The target is a PDZ domain-containing protein from Rhabditida: MNPCPRLCNLEKSQPTDEFGYNMQEEKGLGHFIGTVDFGGIGFRAGLALGQRIVGVNGELIHPNTANTKVISLIKQDPLKIQLLVASEEVDRWFKQNKAEYSFDHAIVIRYPTLERTPVALKRRHHHHPALAVGANSVHS

The starting binder is a nanobody, numbered sequentially along its chain: QVQLVESGGGLVQAGGSLRLSCAASGFIFSSYTMAWYRQAPGKEREWVAAINVFGDIKKYADSVKGRFTISRDNAKNTVYLQMNSLKPEDTAVYYCYVKLEEDYWGQGTQVTVSA

Backbone model:
Amino acid sequence: MNPCPRLCNLEKSQPTDEFGYNMQEEKGLGHFIGTVDFGGIGFRAGLALGQRIVGVNGELIHPNTANTKVISLIKQDPLKIQLLVASEEVDRWFKQNKAEYSFDHAIVIRYPTLERTPVALKRRHHHHPALAVGANSVHS
Amino acid sequence: QVQLVESGGGLVQAGGSLRLSCAASGFIFSSYTMAWYRQAPGKEREWVAAINVFGDIKKYADSVKGRFTISRDNAKNTVYLQMNSLKPEDTAVYYCYVKLEEDYWGQGTQVTVSA
Repeated sequence: MNPCPRLCNLEKSQPTDEFGYNMQEEKGLGHFIGTVDFGGIGFRAGLALGQRIVGVNGELIHPNTANTKVISLIKQDPLKIQLLVASEEVDRWFKQNKAEYSFDHAIVIRYPTLERTPVALKRRHHHHPALAVGANSVHS
Repeated sequence: QVQLVESGGGLVQAGGSLRLSCAASGFIFSSYTMAWYRQAPGKEREWVAAINVFGDIKKYADSVKGRFTISRDNAKNTVYLQMNSLKPEDTAVYYCYVKLEEDYWGQGTQVTVSA
């Protein structure tokens, strides 16, 4: 019964759309999902606050992967990103068991477009998605 | 301080070609995707083309695919739009676009294609 990361496929229709998440680098610890706009592209693809980014566009991302490398992968396609993400609990299990992440062993979760959703579930997100250093989908 | 300045627009007969340029300043150009939009009189602004930071992945609206080519020169902080086989329907103001934390637009350059 091994925990699995999530494989999240994000796609915009045009450059002015927003993926609806930001990324934060914690040096030596890796890259993490920050805020996620409720009902946005990232949210519907399964992104959540505090997930570590463990893969981008088919390449694994380790805690010591250079920030410039992660940014270059994220900016590879102006309209698409594929993110492999792990919750804190999943990442703890992988560290403790010395297991390796794989794009072939991941859960794909997609929530429907949120319509008539109770306001109480909506988070306060009117900030622009901001990564520590131009690393997010904002540039596409 | 972000500036996008388009040039190269003008009047051209149907079937002709134009090359638009957009000179960018006030941000690290090589770190951002760039795009072209256009707006015809009485219509909403519409996306035309986009190009990744490396210049090797390019996306186009269906209406211009095969006729328009987007490119960039990161050493000159400039993005281009080569427009071939122009049609009267391509008549519009063309805008350069970049998204940082906010959307930034140039002032636009007029392209007019006569029958």

All structures and effects on binding described here are computed, not measured.

## Trial 1: I57G

The binder's Ile57, in CDR2, rests against the target's Gln76, Asp77 and Pro78. Is I57G a gain, a loss or neutral for predicted binding?

It is a large loss, and no reliable binding pose emerges. Glycine removes the side chain and loosens the backbone, and either could undermine this contact.

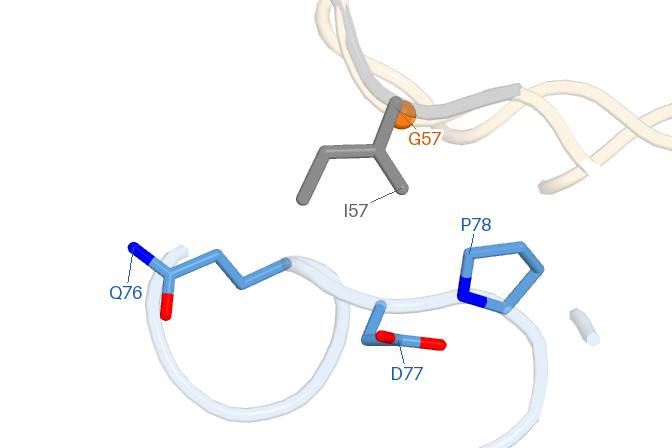
I57G overlaid on the reference pose, with the old side chain in gray, the new residue in orange and the target's Gln76, Asp77 and Pro78 in blue. Only one of the repeated predictions is pictured each time, with dashes for its possible hydrogen bonds; the discussion ignores those that don't recur across predictions.

## Trial 2: I57F and E101L

I57F puts an aromatic ring at the same binder position, while E101L replaces a CDR3 glutamate that has no steady contact with the target. Is this variant worth pursuing?

No, it is predicted to bind far worse, and its placement is uncertain. The ring may be too bulky, though its effect cannot be separated from that of E101L.

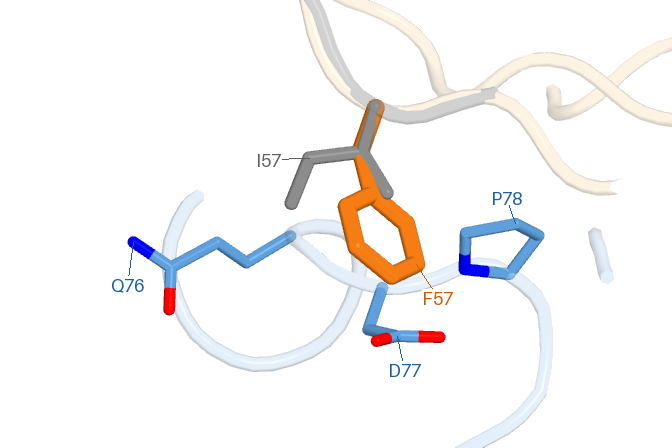
I57F overlaid on the reference pose, beside the target's Gln76, Asp77 and Pro78.

## Trial 3: V53P

The binder's Val53, in CDR2, lies against Lys75 in a target helix. What consequence does V53P have for binding?

Predicted binding becomes much stronger, and this variant is now the reference. Pro53 touches the same lysine, so the benefit may come from proline holding the loop in a suitable shape.

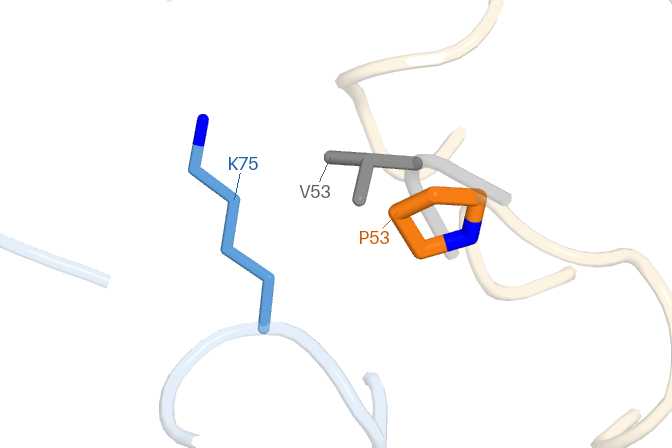
V53P beside the target's Lys75.

## Trial 4: I57K

I57K puts a positive charge where the binder's Ile57 meets the target's Gln76, Asp77 and Pro78. Should we expect a gain, a loss or no change?

The prediction is a large loss, with no dependable pose. Despite the nearby aspartate, a long, charged side chain seems a poor replacement for compact, nonpolar packing.

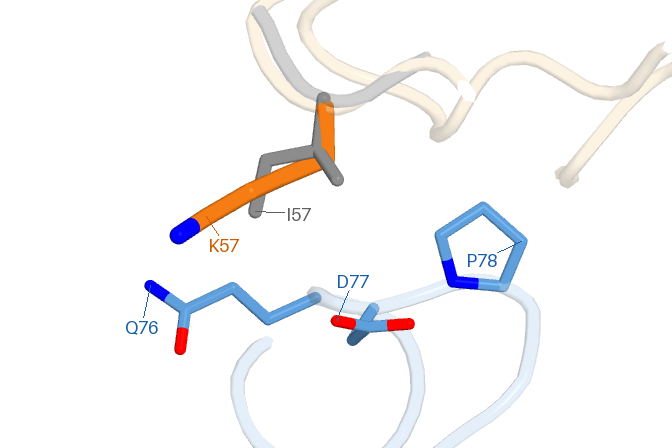
I57K overlaid on the reference pose, near the target's Gln76, Asp77 and Pro78.

## Trial 5: N52V

The binder's Asn52, in CDR2, hydrogen-bonds to the target backbone at Gln76 and touches Pro78. Is N52V worth taking further?

No, modelled binding is far weaker, and the binder cannot be placed with confidence. Valine's side chain cannot form that hydrogen bond, which probably helps anchor the loop.

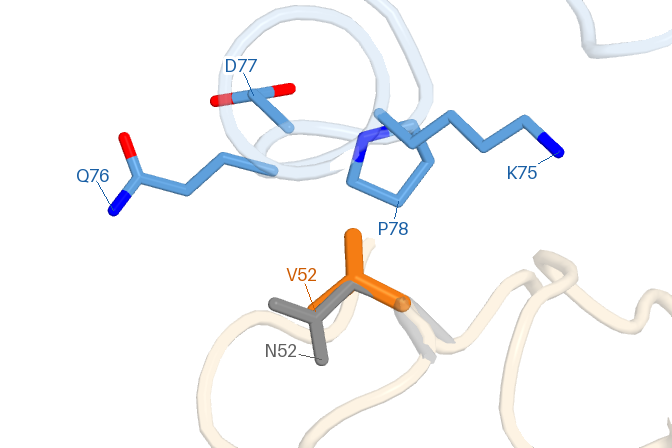
N52V overlaid on the reference pose, with the target's Lys75 through Pro78.

## Trial 6: T33Q

The binder's Thr33, in CDR1, sits against the target's Pro78. What does T33Q do to binding?

Predicted binding becomes much weaker, leaving no trustworthy pose to inspect. A longer, polar glutamine may fit the proline ring less well than a branched side chain does.

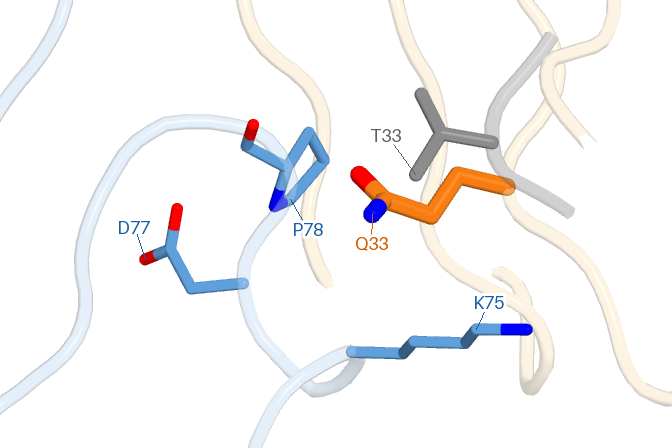
T33Q with the target's Lys75, Asp77 and Pro78.

## Trial 7: P53L

P53L replaces the binder's Pro53, which contacts the target's Lys75. Does it count as a gain, a loss or neutral?

It is a loss in computed binding, so proline stays. Leu53 still reaches the lysine. Since valine, proline and leucine all make this contact, proline's advantage plausibly lies in its constrained backbone.

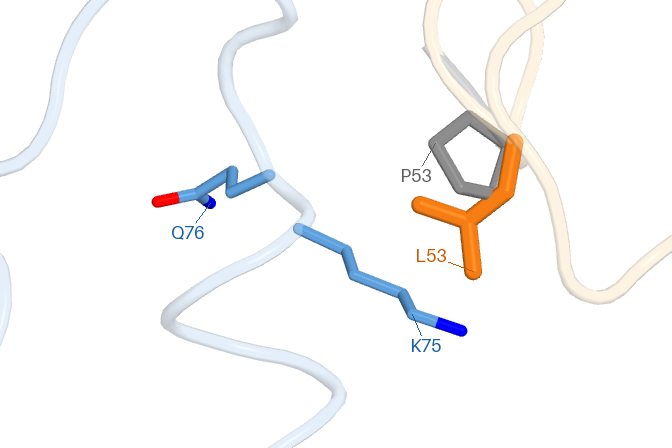
P53L beside the target's Lys75 and Gln76.

## Trial 8: I57V

I57V trims one carbon from the binder's Ile57, which lies across the target's Gln76, Asp77 and Pro78. Is this substitution worth keeping?

Yes, it is predicted to bind better and joins the reference. Val57 gives up the contact with Gln76 but holds Asp77 and Pro78. A small, branched, nonpolar side chain apparently fits this target loop most comfortably.

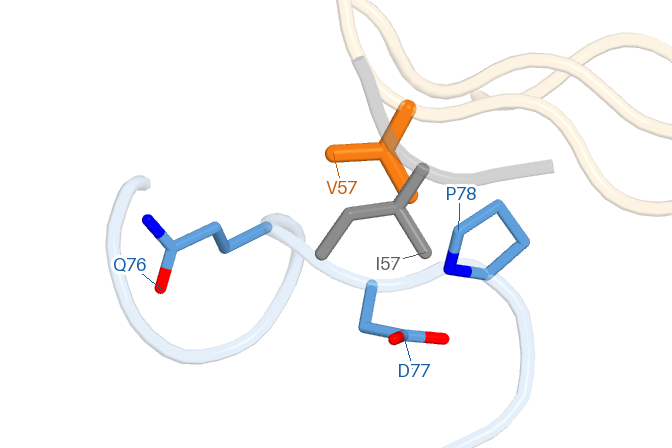
I57V with the target's Gln76, Asp77 and Pro78.

## Trial 9: Y32E

The binder's Tyr32, in CDR1, only grazes the target's Lys75. How does Y32E affect binding?

Modelled binding becomes stronger, and the substitution is carried forward. Glu32 forms a salt bridge with that lysine, so the likely benefit is a marginal contact turned into a pairing of opposite charges.

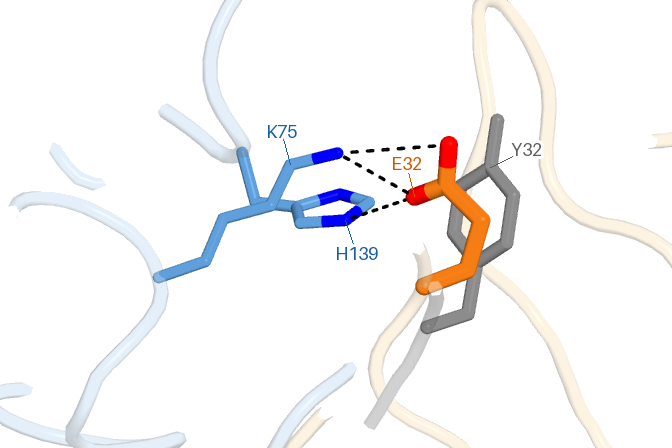
Y32E with the target's Lys75 and His139.

## Trial 10: A35T

Ala35, in the binder's framework, touches Pro15 in a target loop. Is A35T a gain, a loss or neither?

It is a large predicted loss. Thr35 still meets the proline, but the binder's Tyr97 loses contact with the target's Pro15, and its Lys99 with the target's Thr16. The extra bulk may push this loop away from CDR3.

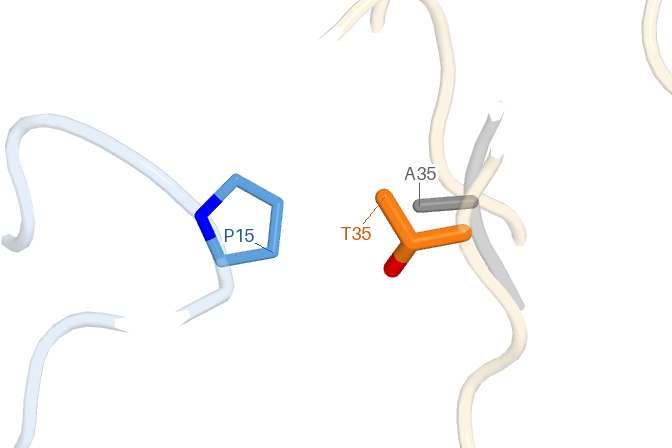
A35T beside the target's Pro15.

## Trial 11: Y97K

The binder's Tyr97, in CDR3, lies against the target's Pro15 and Thr16. Is Y97K worth pursuing?

No, it is expected to bind far worse, and no convincing pose is found. Lysine probably cannot replace the broad face of the ring, and its charge would be costly to bury.

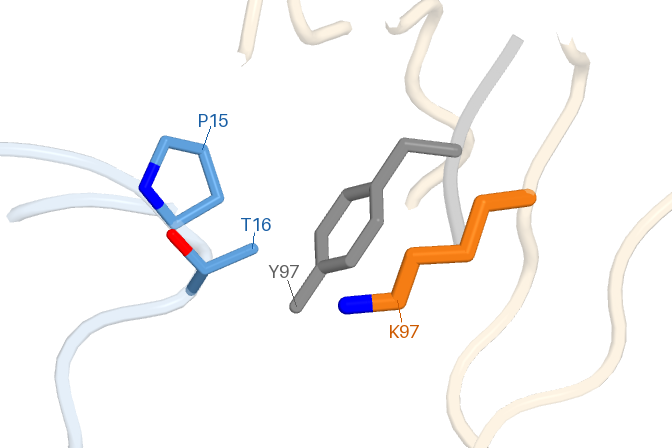
Y97K with the target's Pro15 and Thr16.

## Trial 12: Y97N and K99N

Y97N removes the same binder ring, while K99N replaces a CDR3 lysine that touches the target's Thr16 and forms a salt bridge with its Glu18. What follows for binding?

Computed binding becomes much weaker, and the arrangement of the complex is uncertain. Losing the ring, the charge pair or both could be responsible.

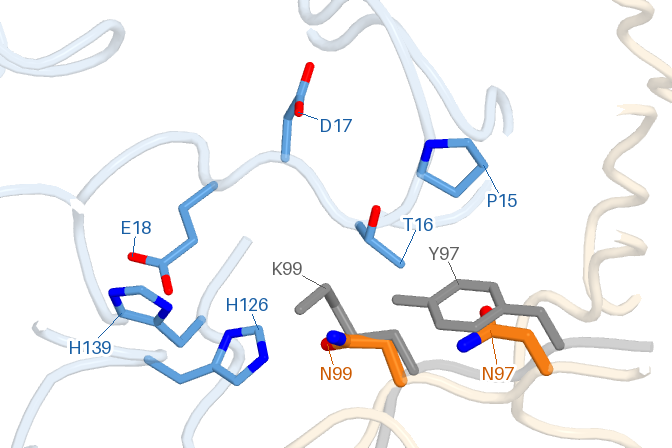
Y97N and K99N near the target's Pro15, Thr16, Asp17 and Glu18.

## Trial 13: Y97G

Y97G strips away the binder side chain that covers the target's Pro15 and Thr16. Would you call it a gain, a loss or neutral?

It is a predicted loss, though milder than with lysine. Gly97 makes no lasting contact, and the binder's Tyr37 loses its hydrogen bond to the target's Gln14, while the binder's Asp103 now touches the target's Thr16. A gap here may be easier to tolerate than a charge.

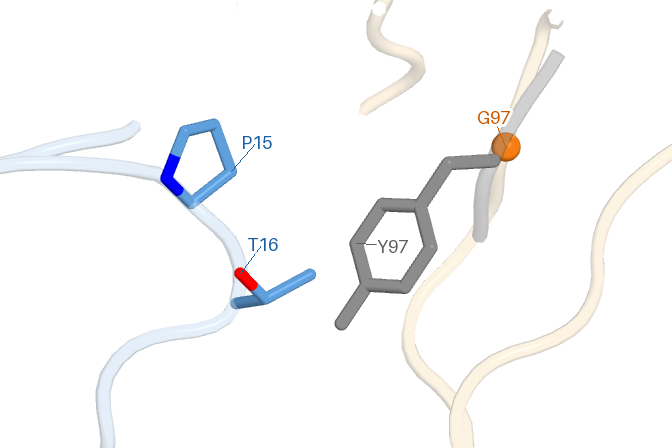
Y97G beside the target's Pro15 and Thr16.

## Trial 14: K59R

The binder's Lys59, in CDR2, forms a salt bridge with the target's Asp77, touches its Pro78 and Leu79, and sits near its like-charged Lys80. Is K59R worth adopting?

Not for binding, which is predicted to be about the same, so lysine stays. Arg59 keeps the same contacts and the same positive neighbor, which suggests that either long, basic side chain serves.

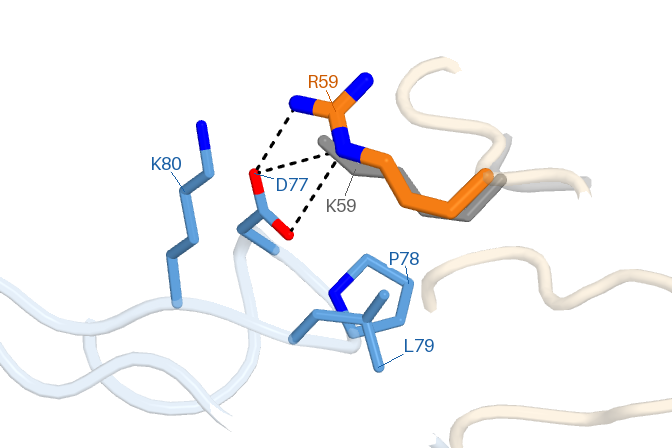
K59R with the target's Asp77, Pro78, Leu79 and Lys80.

## Trial 15: T33I and Y97F

The binder's Thr33 touches the target's Pro78, and the binder's Tyr97 meets the target's Pro15 and Thr16. What happens to binding when T33I and Y97F make both positions less polar?

Predicted binding becomes stronger, and both substitutions enter the reference. Ile33 reaches the target's Lys75 as well as Pro78, while Phe97 preserves the ring's contacts. Elsewhere, the binder's Asn52 gains packing against the target's Gln76, and its Lys99 hydrogen-bonds to the target backbone at Thr16. The binder's Asp103, however, now lies near the target's like-charged Glu18. Better nonpolar packing is a plausible explanation, but neither substitution can be credited alone.

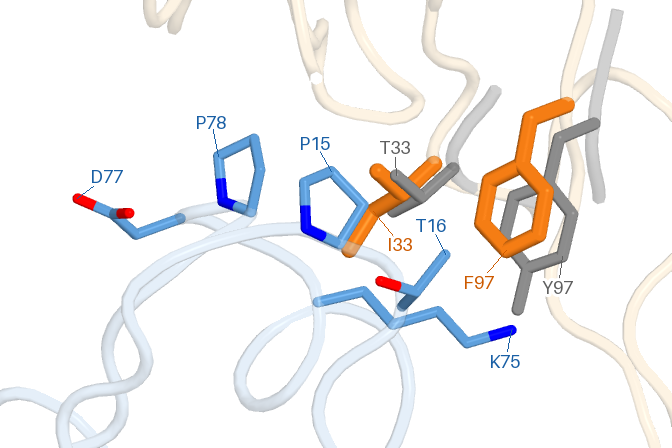
T33I and Y97F with the target's Pro15, Thr16, Lys75, Asp77 and Pro78.

## Trial 16: A50M

The binder's Ala50, in CDR2, rests on the target's Pro78. Is A50M a gain, a loss or neutral?

It is a large loss in predicted binding. Met50 touches more of the target, spanning Pro15, Pro78 and Leu79, but the binder's Trp47, Asn52 and Val57 lose their packing against the target's Leu79, Gln76 and Asp77, respectively. The longer side chain probably wedges the surfaces apart.

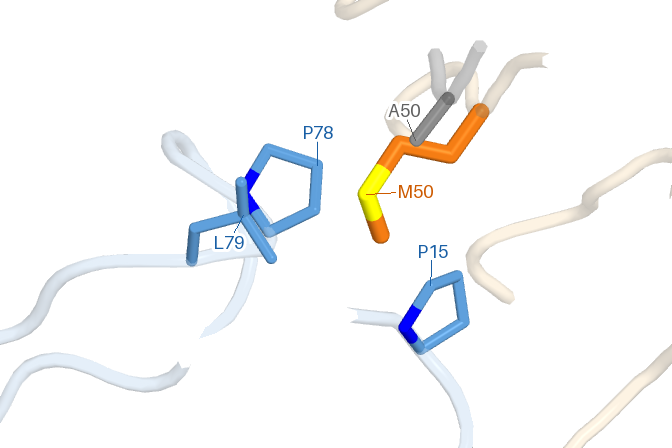
A50M with the target's Pro15, Pro78 and Leu79.

## What this target wants

The best design carries Y32E, T33I, V53P, I57V and Y97F, and is predicted to bind far better than the start, with a confidently modelled interface. Its sequence is: QVQLVESGGGLVQAGGSLRLSCAASGFIFSSEIMAWYRQAPGKEREWVAAINPFGDVKKYADSVKGRFTISRDNAKNTVYLQMNSLKPEDTAVYYCFVKLEEDYWGQGTQVTVSA

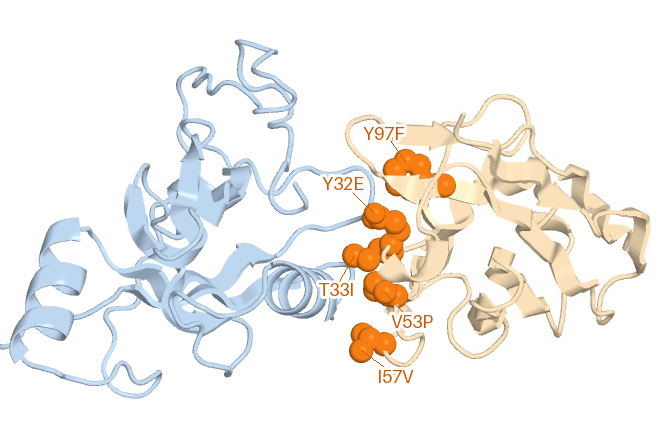
The final complex, with the target in pale blue, the binder in pale orange and the side chains that differ from the start as orange spheres.

The predictions favor a binder that grips two stretches of the target. Along the target's Lys75 to Leu79, they favor proline at binder position 53, a compact valine at 57 and a hydrogen-bonding asparagine at 52. They also favor complementary charges, with glutamate at 32 for the target's Lys75, and lysine or arginine at 59 for its Asp77.

Along the target's Gln14 to Glu18, they favor an aromatic ring at binder position 97, with Phe97 and Ile33 supported as a pair. The binder's Lys99 supplies the salt bridge to Glu18. Its framework adds hydrogen bonds from Tyr37 and packing from Trp47 and Trp105, though no trial varies these three.

The predictions argue against enlarging the binder's Ala35 or Ala50, which face the target's prolines, and against glutamine at 33 or glycine or lysine at 57 or 97. A side chain that touches more of this target can still lower predicted binding if its neighbors lose their hold.